User: The target is a glycosyltransferase family 2 protein from Pseudomonas viridiflava: RIEYLHPERPLVSIIITTHDQLAALERCVDSLLSNTSYLNYEVLIVDKASETPEAQAWFAAMGQLGTQKLRIFTLSETGSVATAQNMAAREARGDYLVMLSPHSIIH

The starting nanobody, numbered sequentially like the target, is: QVQLVESGGGLVQVGGSLRLSCVVSGSTFSIYLMGWYRQAPGKRREMVADINSIEATEYAGSVKGRFTISRDNAKKTSYLQMNNVKPEDTGVYYCRLLRGRPYWGQGTQVTVSS

Predicted starting complex, target first:
Amino acid sequence: RIEYLHPERPLVSIIITTHDQLAALERCVDSLLSNTSYLNYEVLIVDKASETPEAQAWFAAMGQLGTQKLRIFTLSETGSVATAQNMAAREARGDYLVMLSPHSIIH
Amino acid sequence: QVQLVESGGGLVQVGGSLRLSCVVSGSTFSIYLMGWYRQAPGKRREMVADINSIEATEYAGSVKGRFTISRDNAKKTSYLQMNNVKPEDTGVYYCRLLRGRPYWGQGTQVTVSS
Repeated sequence: RIEYLHPERPLVSIIITTHDQLAALERCVDSLLSNTSYLNYEVLIVDKASETPEAQAWFAAMGQLGTQKLRIFTLSETGSVATAQNMAAREARGDYLVMLSPHSIIH
Repeated sequence: QVQLVESGGGLVQVGGSLRLSCVVSGSTFSIYLMGWYRQAPGKRREMVADINSIEATEYAGSVKGRFTISRDNAKKTSYLQMNNVKPEDTGVYYCRLLRGRPYWGQGTQVTVSS
């Protein structure tokens, strides 16, 4: 267990960009939302114009959750990772940004 | 197949209390995020409360201090304790499991009467 020496817990914006890759994305998001002990975070997921019906349905369902802890942004076309990350960074409210791969698993 | 079943809804007087339960059945769960949502007639479904696997909680501002979400992992059950209920709390309450994707229960009606 690592403790911060600072009196405050900064808000962290976790940015995930993806194109399809639904199975990996689902596991990543599950681990992040369920297992983290650092609670002062938000998740921004950028859908880079996913093509599979399963991914499109997932993004639609997640976008309708109505929670500020997880927000979905959908781009109309597949762009660069950097473009998607910059768009999400402009929307982020955190003091720090974390760029997380959809293949990451948080323990 | 994952199934969520809500129970405990009904009629409750203003200022009263009610406890909702949601039992999850289906595949094995080592990790899950549970939540409660509600929908009043003619309105959109809104988040009420969330709880994660280590019991960190989040509440809508309109219910904070009055409602408490909890869970019992052994029973695969989430609870919503509703205290000091108000007429605006009337609606259908849905349990939601978020694991990969959202899974929803059928809903249970809560009606607050004067």

Reply: All structures and outcomes here are computed predictions, not measurements, and real binding may differ.

User: Is binding preserved, improved or reduced by the binder mutation R101→Q?

Reply: Greatly reduced, the model predicts. R101 in CDR3 forms a salt bridge with target E26, and the glutamine variant has no reliable placement. Losing the positive charge probably removes an anchor, and the starting design remains the parent.

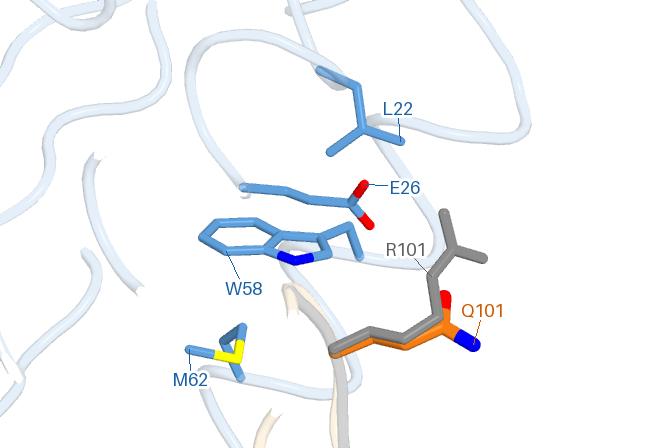
R101→Q laid onto the parent's pose near target E26 and W58, with the old side chain gray, the new one orange and target residues blue. Here and below, any dashes link polar atoms that lie close in one sampled model; only those that persist from model to model count as bonds in the text.

User: Does I31→Q make a better or a worse binder?

Reply: A far better one, by prediction. In CDR1, I31 rests against target S34 and N35, whereas Q31 makes a backbone hydrogen bond to S34. Binder L33 gains one to S34 too, so the loop may sit better on this polar patch. This becomes the parent.

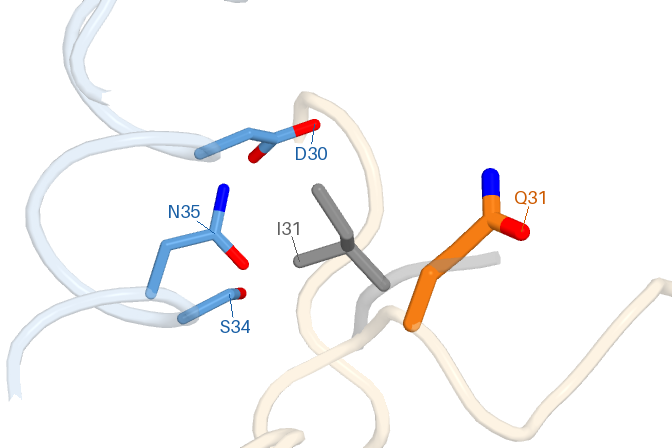
I31→Q beside target D30, S34 and N35.

User: Would Y32→L tighten or loosen the grip?

Reply: It is expected to loosen it. Y32 in CDR1 only grazes target D30 and S34, and leucine grazes just S34. Such faint contacts don't explain the loss.

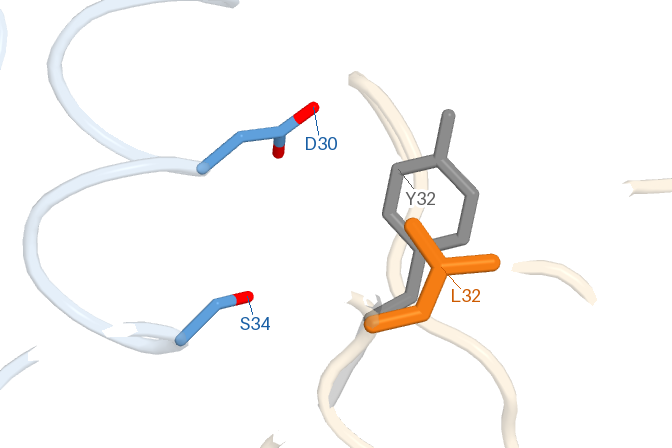
Y32→L beside target D30 and S34.

User: Would L33→F in the binder be a step backward?

Reply: Yes, predicted binding worsens sharply. This CDR1 leucine lies against the target's own L33 and makes a backbone hydrogen bond to target S34. With phenylalanine, no convincing complex emerges, perhaps because the ring doesn't fit the present arrangement.

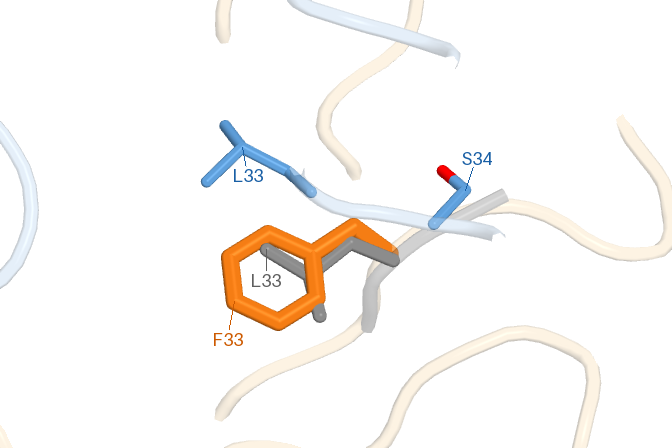
Binder L33→F beside target L33 and S34.

User: What's the likely effect of L33→F + S53→N + G100→H?

Reply: Likely a gain in binding, and this becomes the parent. The binder shifts, and F33 reaches target Y41 and K69 as well as L33. In CDR2, S53's hydrogen bonds to target S34 and N35 give way to N53's bonds to the backbone of T36, S37 and L39. In CDR3, H100 keeps glycine's backbone bond to target W58, drops the one to D30, and lies against E26 and D30.

Elsewhere, binder Y32 gains a hydrogen bond to target D30, while Q31 trades its bond to S34 for packing on target L33 and S34. The phenylalanine that fails alone is accommodated here, though this round cannot divide the credit.

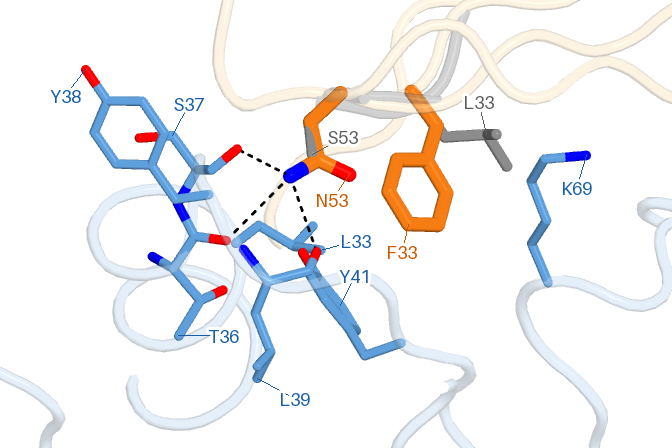
S53→N and L33→F near target L33, T36, S37, L39, Y41 and K69, with the old binder laid onto the new pose.

User: Is the reversal N53→S favourable for binding?

Reply: No, it is predicted to be strongly unfavourable. Serine gives up the target backbone at T36, S37 and L39 and returns to S34 and N35. The binder shifts again, and its Y32 loses the bond to target D30. This isolates N53 as important to the parent, probably because its longer amide reaches backbone groups that hold the newer pose.

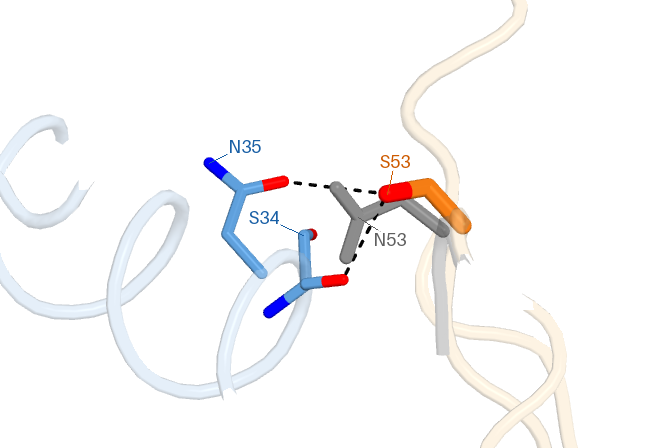
N53→S near target S34 and N35, with the old binder laid onto the new pose.

User: Does L98→F preserve, improve or reduce binding?

Reply: It reduces modelled binding heavily. L98 in CDR3 nestles against target M62, L65 and L70, and the variant cannot be placed with confidence. Phenylalanine is hydrophobic too, so size or shape is the likely problem.

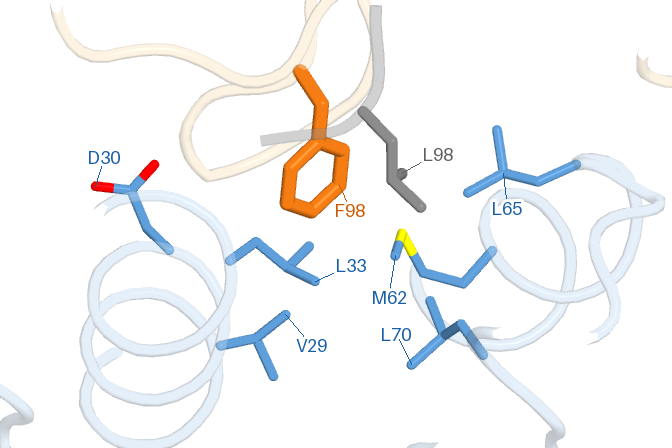
L98→F among target L33, M62, L65 and L70.

User: Is the binder better or worse with D50→W?

Reply: Much worse, as computed. D50 in CDR2 hydrogen-bonds to target T67 and forms a salt bridge with K69. Tryptophan instead lies against target L65 and T67 and bonds to the L65 backbone, while binder N52 also loses touch with K69. The added packing apparently cannot replace the charge pair.

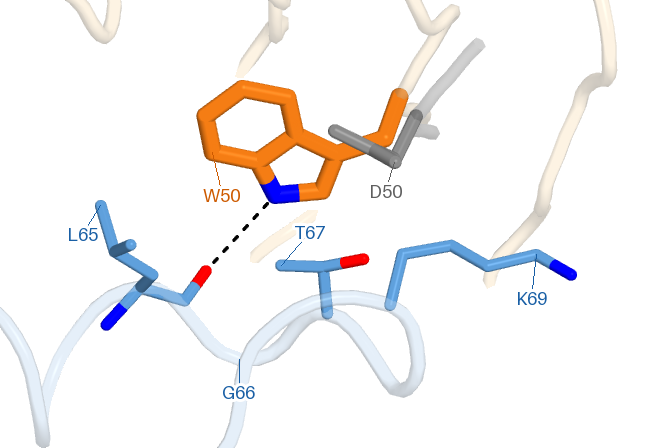
D50→W beside target L65, G66, T67 and K69.

User: Would N52→G + E58→R + R99→I tighten or loosen the hold?

Reply: Loosen it greatly, the prediction says. In the parent's CDR2, N52 touches target K69, while E58 forms a salt bridge with K69 and hydrogen-bonds to T67 and the Q68 backbone. R99 in CDR3 pairs with target D30. The variant finds no dependable pose. Removing those salt bridges and putting arginine near a lysine plausibly hurts, but no mutation can be blamed individually.

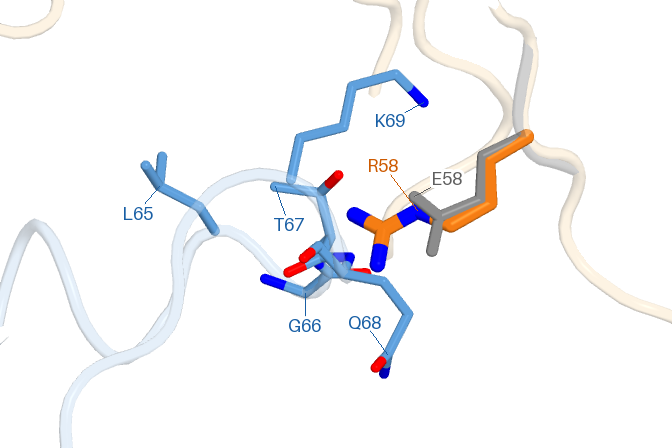
E58→R laid onto the parent's pose near target T67, Q68 and K69.

User: Would L98→Y set the binder back?

Reply: Yes, expected binding falls steeply. Leucine's fit against target M62, L65 and L70 gives way to an uncertain placement. With both aromatic replacements failing, this hydrophobic patch seems to prefer a smaller, aliphatic side chain.

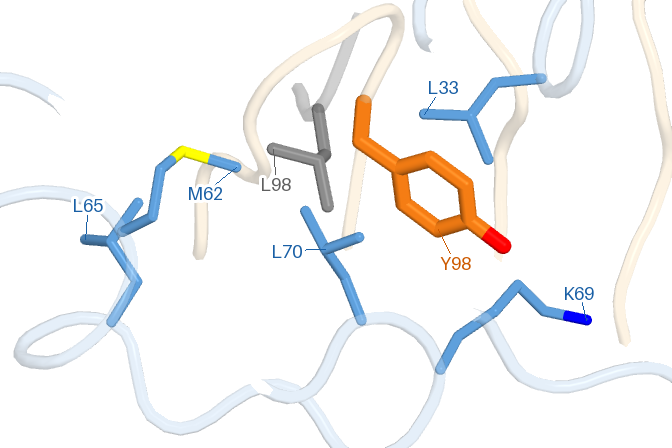
L98→Y among target L33, M62, L65, K69 and L70.

User: What is F33→R + N52→H + I54→M likely to do?

Reply: Likely weaken binding. R33 still touches target K69 but lacks phenylalanine's contacts with target L33 and Y41. H52 leaves K69 and only brushes target L39. In CDR2, I54 lies against target R9, Y38 and N40, whereas methionine finds no lasting partner. Thinner packing may explain the loss, though the three effects cannot be separated.

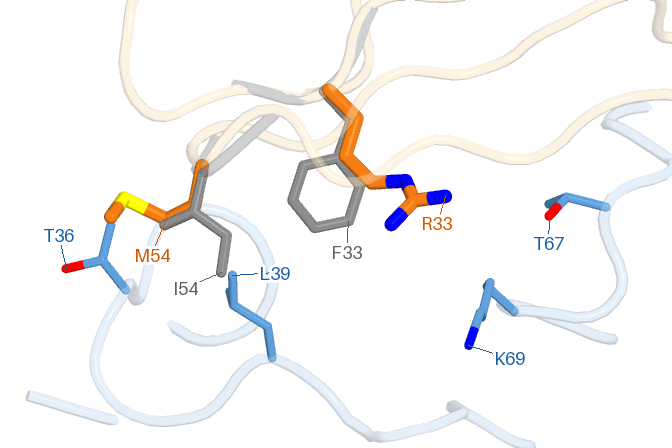
I54→M and F33→R near target T36, L39, T67 and K69, with the old binder laid onto the new pose.

User: Is Y32→L favourable on the current parent?

Reply: Yes, it is predicted to be favourable, and it is carried forward. Y32 hydrogen-bonds to target D30 and touches target L33, while leucine makes no consistent contact. Binder Q31 and F33 lose some packing too, but N53 gains hydrogen bonds to target Y41 and the L33 backbone. Removing the ring may let N53 settle more closely. The same mutation hurts the earlier parent, which has serine at 53 and a different pose, so its value depends on context.

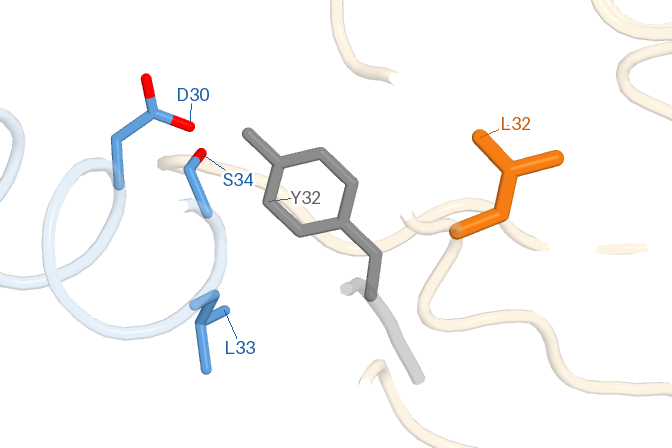
Y32→L beside target D30, L33 and S34.

User: Does N53→F tighten or loosen the grip?

Reply: It loosens the modelled grip severely. N53 bonds to target Y41 and the backbone of L33 and T36, and the variant has no trustworthy pose. Phenylalanine's side chain is bulkier and cannot make those hydrogen bonds, either of which could matter.

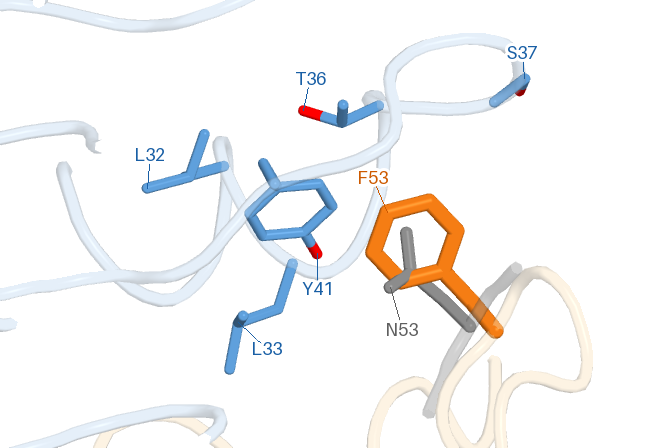
N53→F laid onto the parent's pose near target L33, T36 and Y41.

User: Would A56→S be a step backward?

Reply: No, the prediction is more like standing still. Alanine and serine at this CDR2 position both just skim target K69, so the hydroxyl seems to add little. The parent keeps alanine.

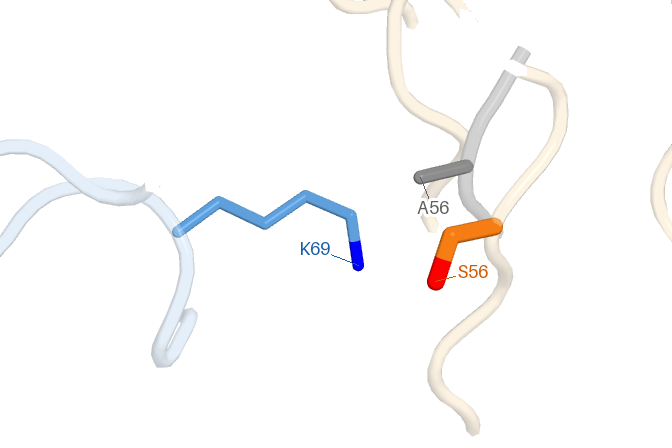
A56→S beside target K69.

User: What's the likely effect of N53→T + E58→D + R99→I?

Reply: Likely a large loss in binding. The parent uses N53 to hold target L33, T36 and Y41, E58 to hold T67 through K69, and R99 to pair with D30. The variant has no well-defined placement. Threonine and aspartate may lack the reach of the residues they replace, and isoleucine removes a charge, but their separate costs are unknown.

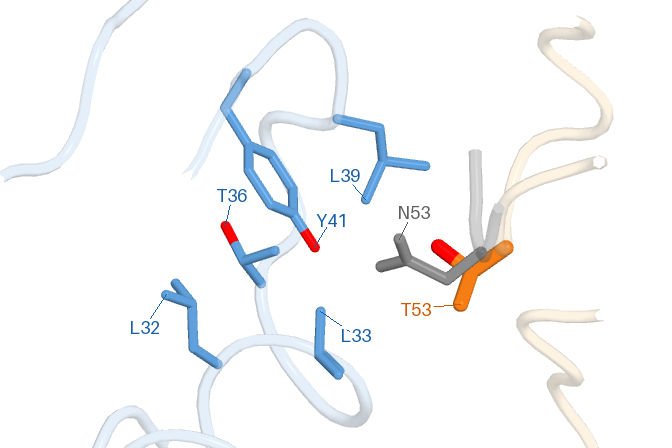
N53→T beside target L33, T36, L39 and Y41.

User: Is binding preserved, improved or reduced after P102→Q?

Reply: Sharply reduced, by prediction. P102 in CDR3 sits against target M62 and L65, and with glutamine the docking becomes uncertain. Proline probably supplies both a nonpolar surface and a restraint on the loop's shape.

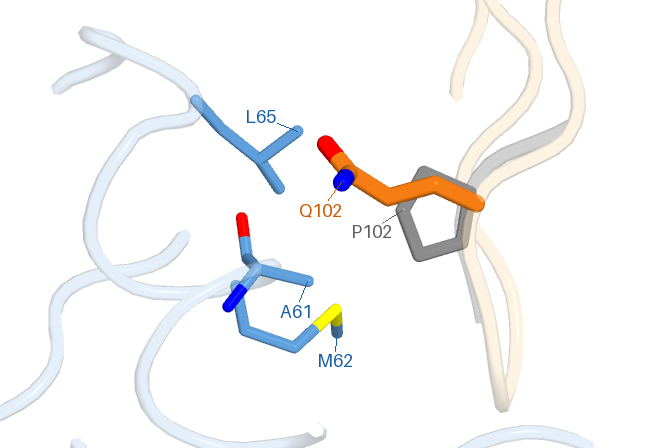
P102→Q laid onto the parent's pose near target A61, M62 and L65.

User: Which design comes out best, and what does this target want from a binder?

Reply: The best carries I31→Q + Y32→L + L33→F + S53→N + G100→H, with a confidently modelled interface and far better predicted binding than the start. Its sequence is: QVQLVESGGGLVQVGGSLRLSCVVSGSTFSQLFMGWYRQAPGKRREMVADINNIEATEYAGSVKGRFTISRDNAKKTSYLQMNNVKPEDTGVYYCRLLRHRPYWGQGTQVTVSS

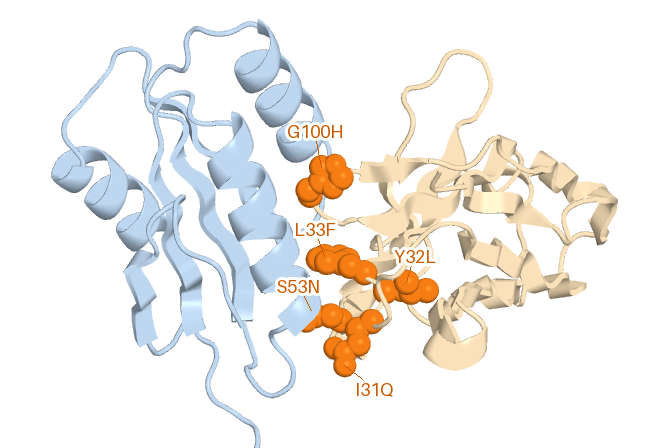
The whole final complex, with the target pale blue, the binder pale orange and side chains that differ from the start as orange spheres.

The predictions favor a hydrophobic centre with polar anchors around it. Compact, nonpolar L98 and P102 cover target M62 and L65, while F33 meets target L33 and K69. Position 53 wants asparagine, whose amide bonds to the target's backbone and Y41, with I54 packing alongside. Acidic D50 and E58 engage target T67 and K69. Basic R99 pairs with target D30, and H100 lies against E26 and D30.

They disfavor aromatics at binder position 98, tryptophan at 50, serine or phenylalanine at 53, glutamine at 102 and, at least in the starting design, glutamine at 101. Position 56 tolerates serine. CDR1 depends on its surroundings: Q31 helps in the original pose, but F33 is favored only in the company of N53 and H100, and L32 only once all three are in place.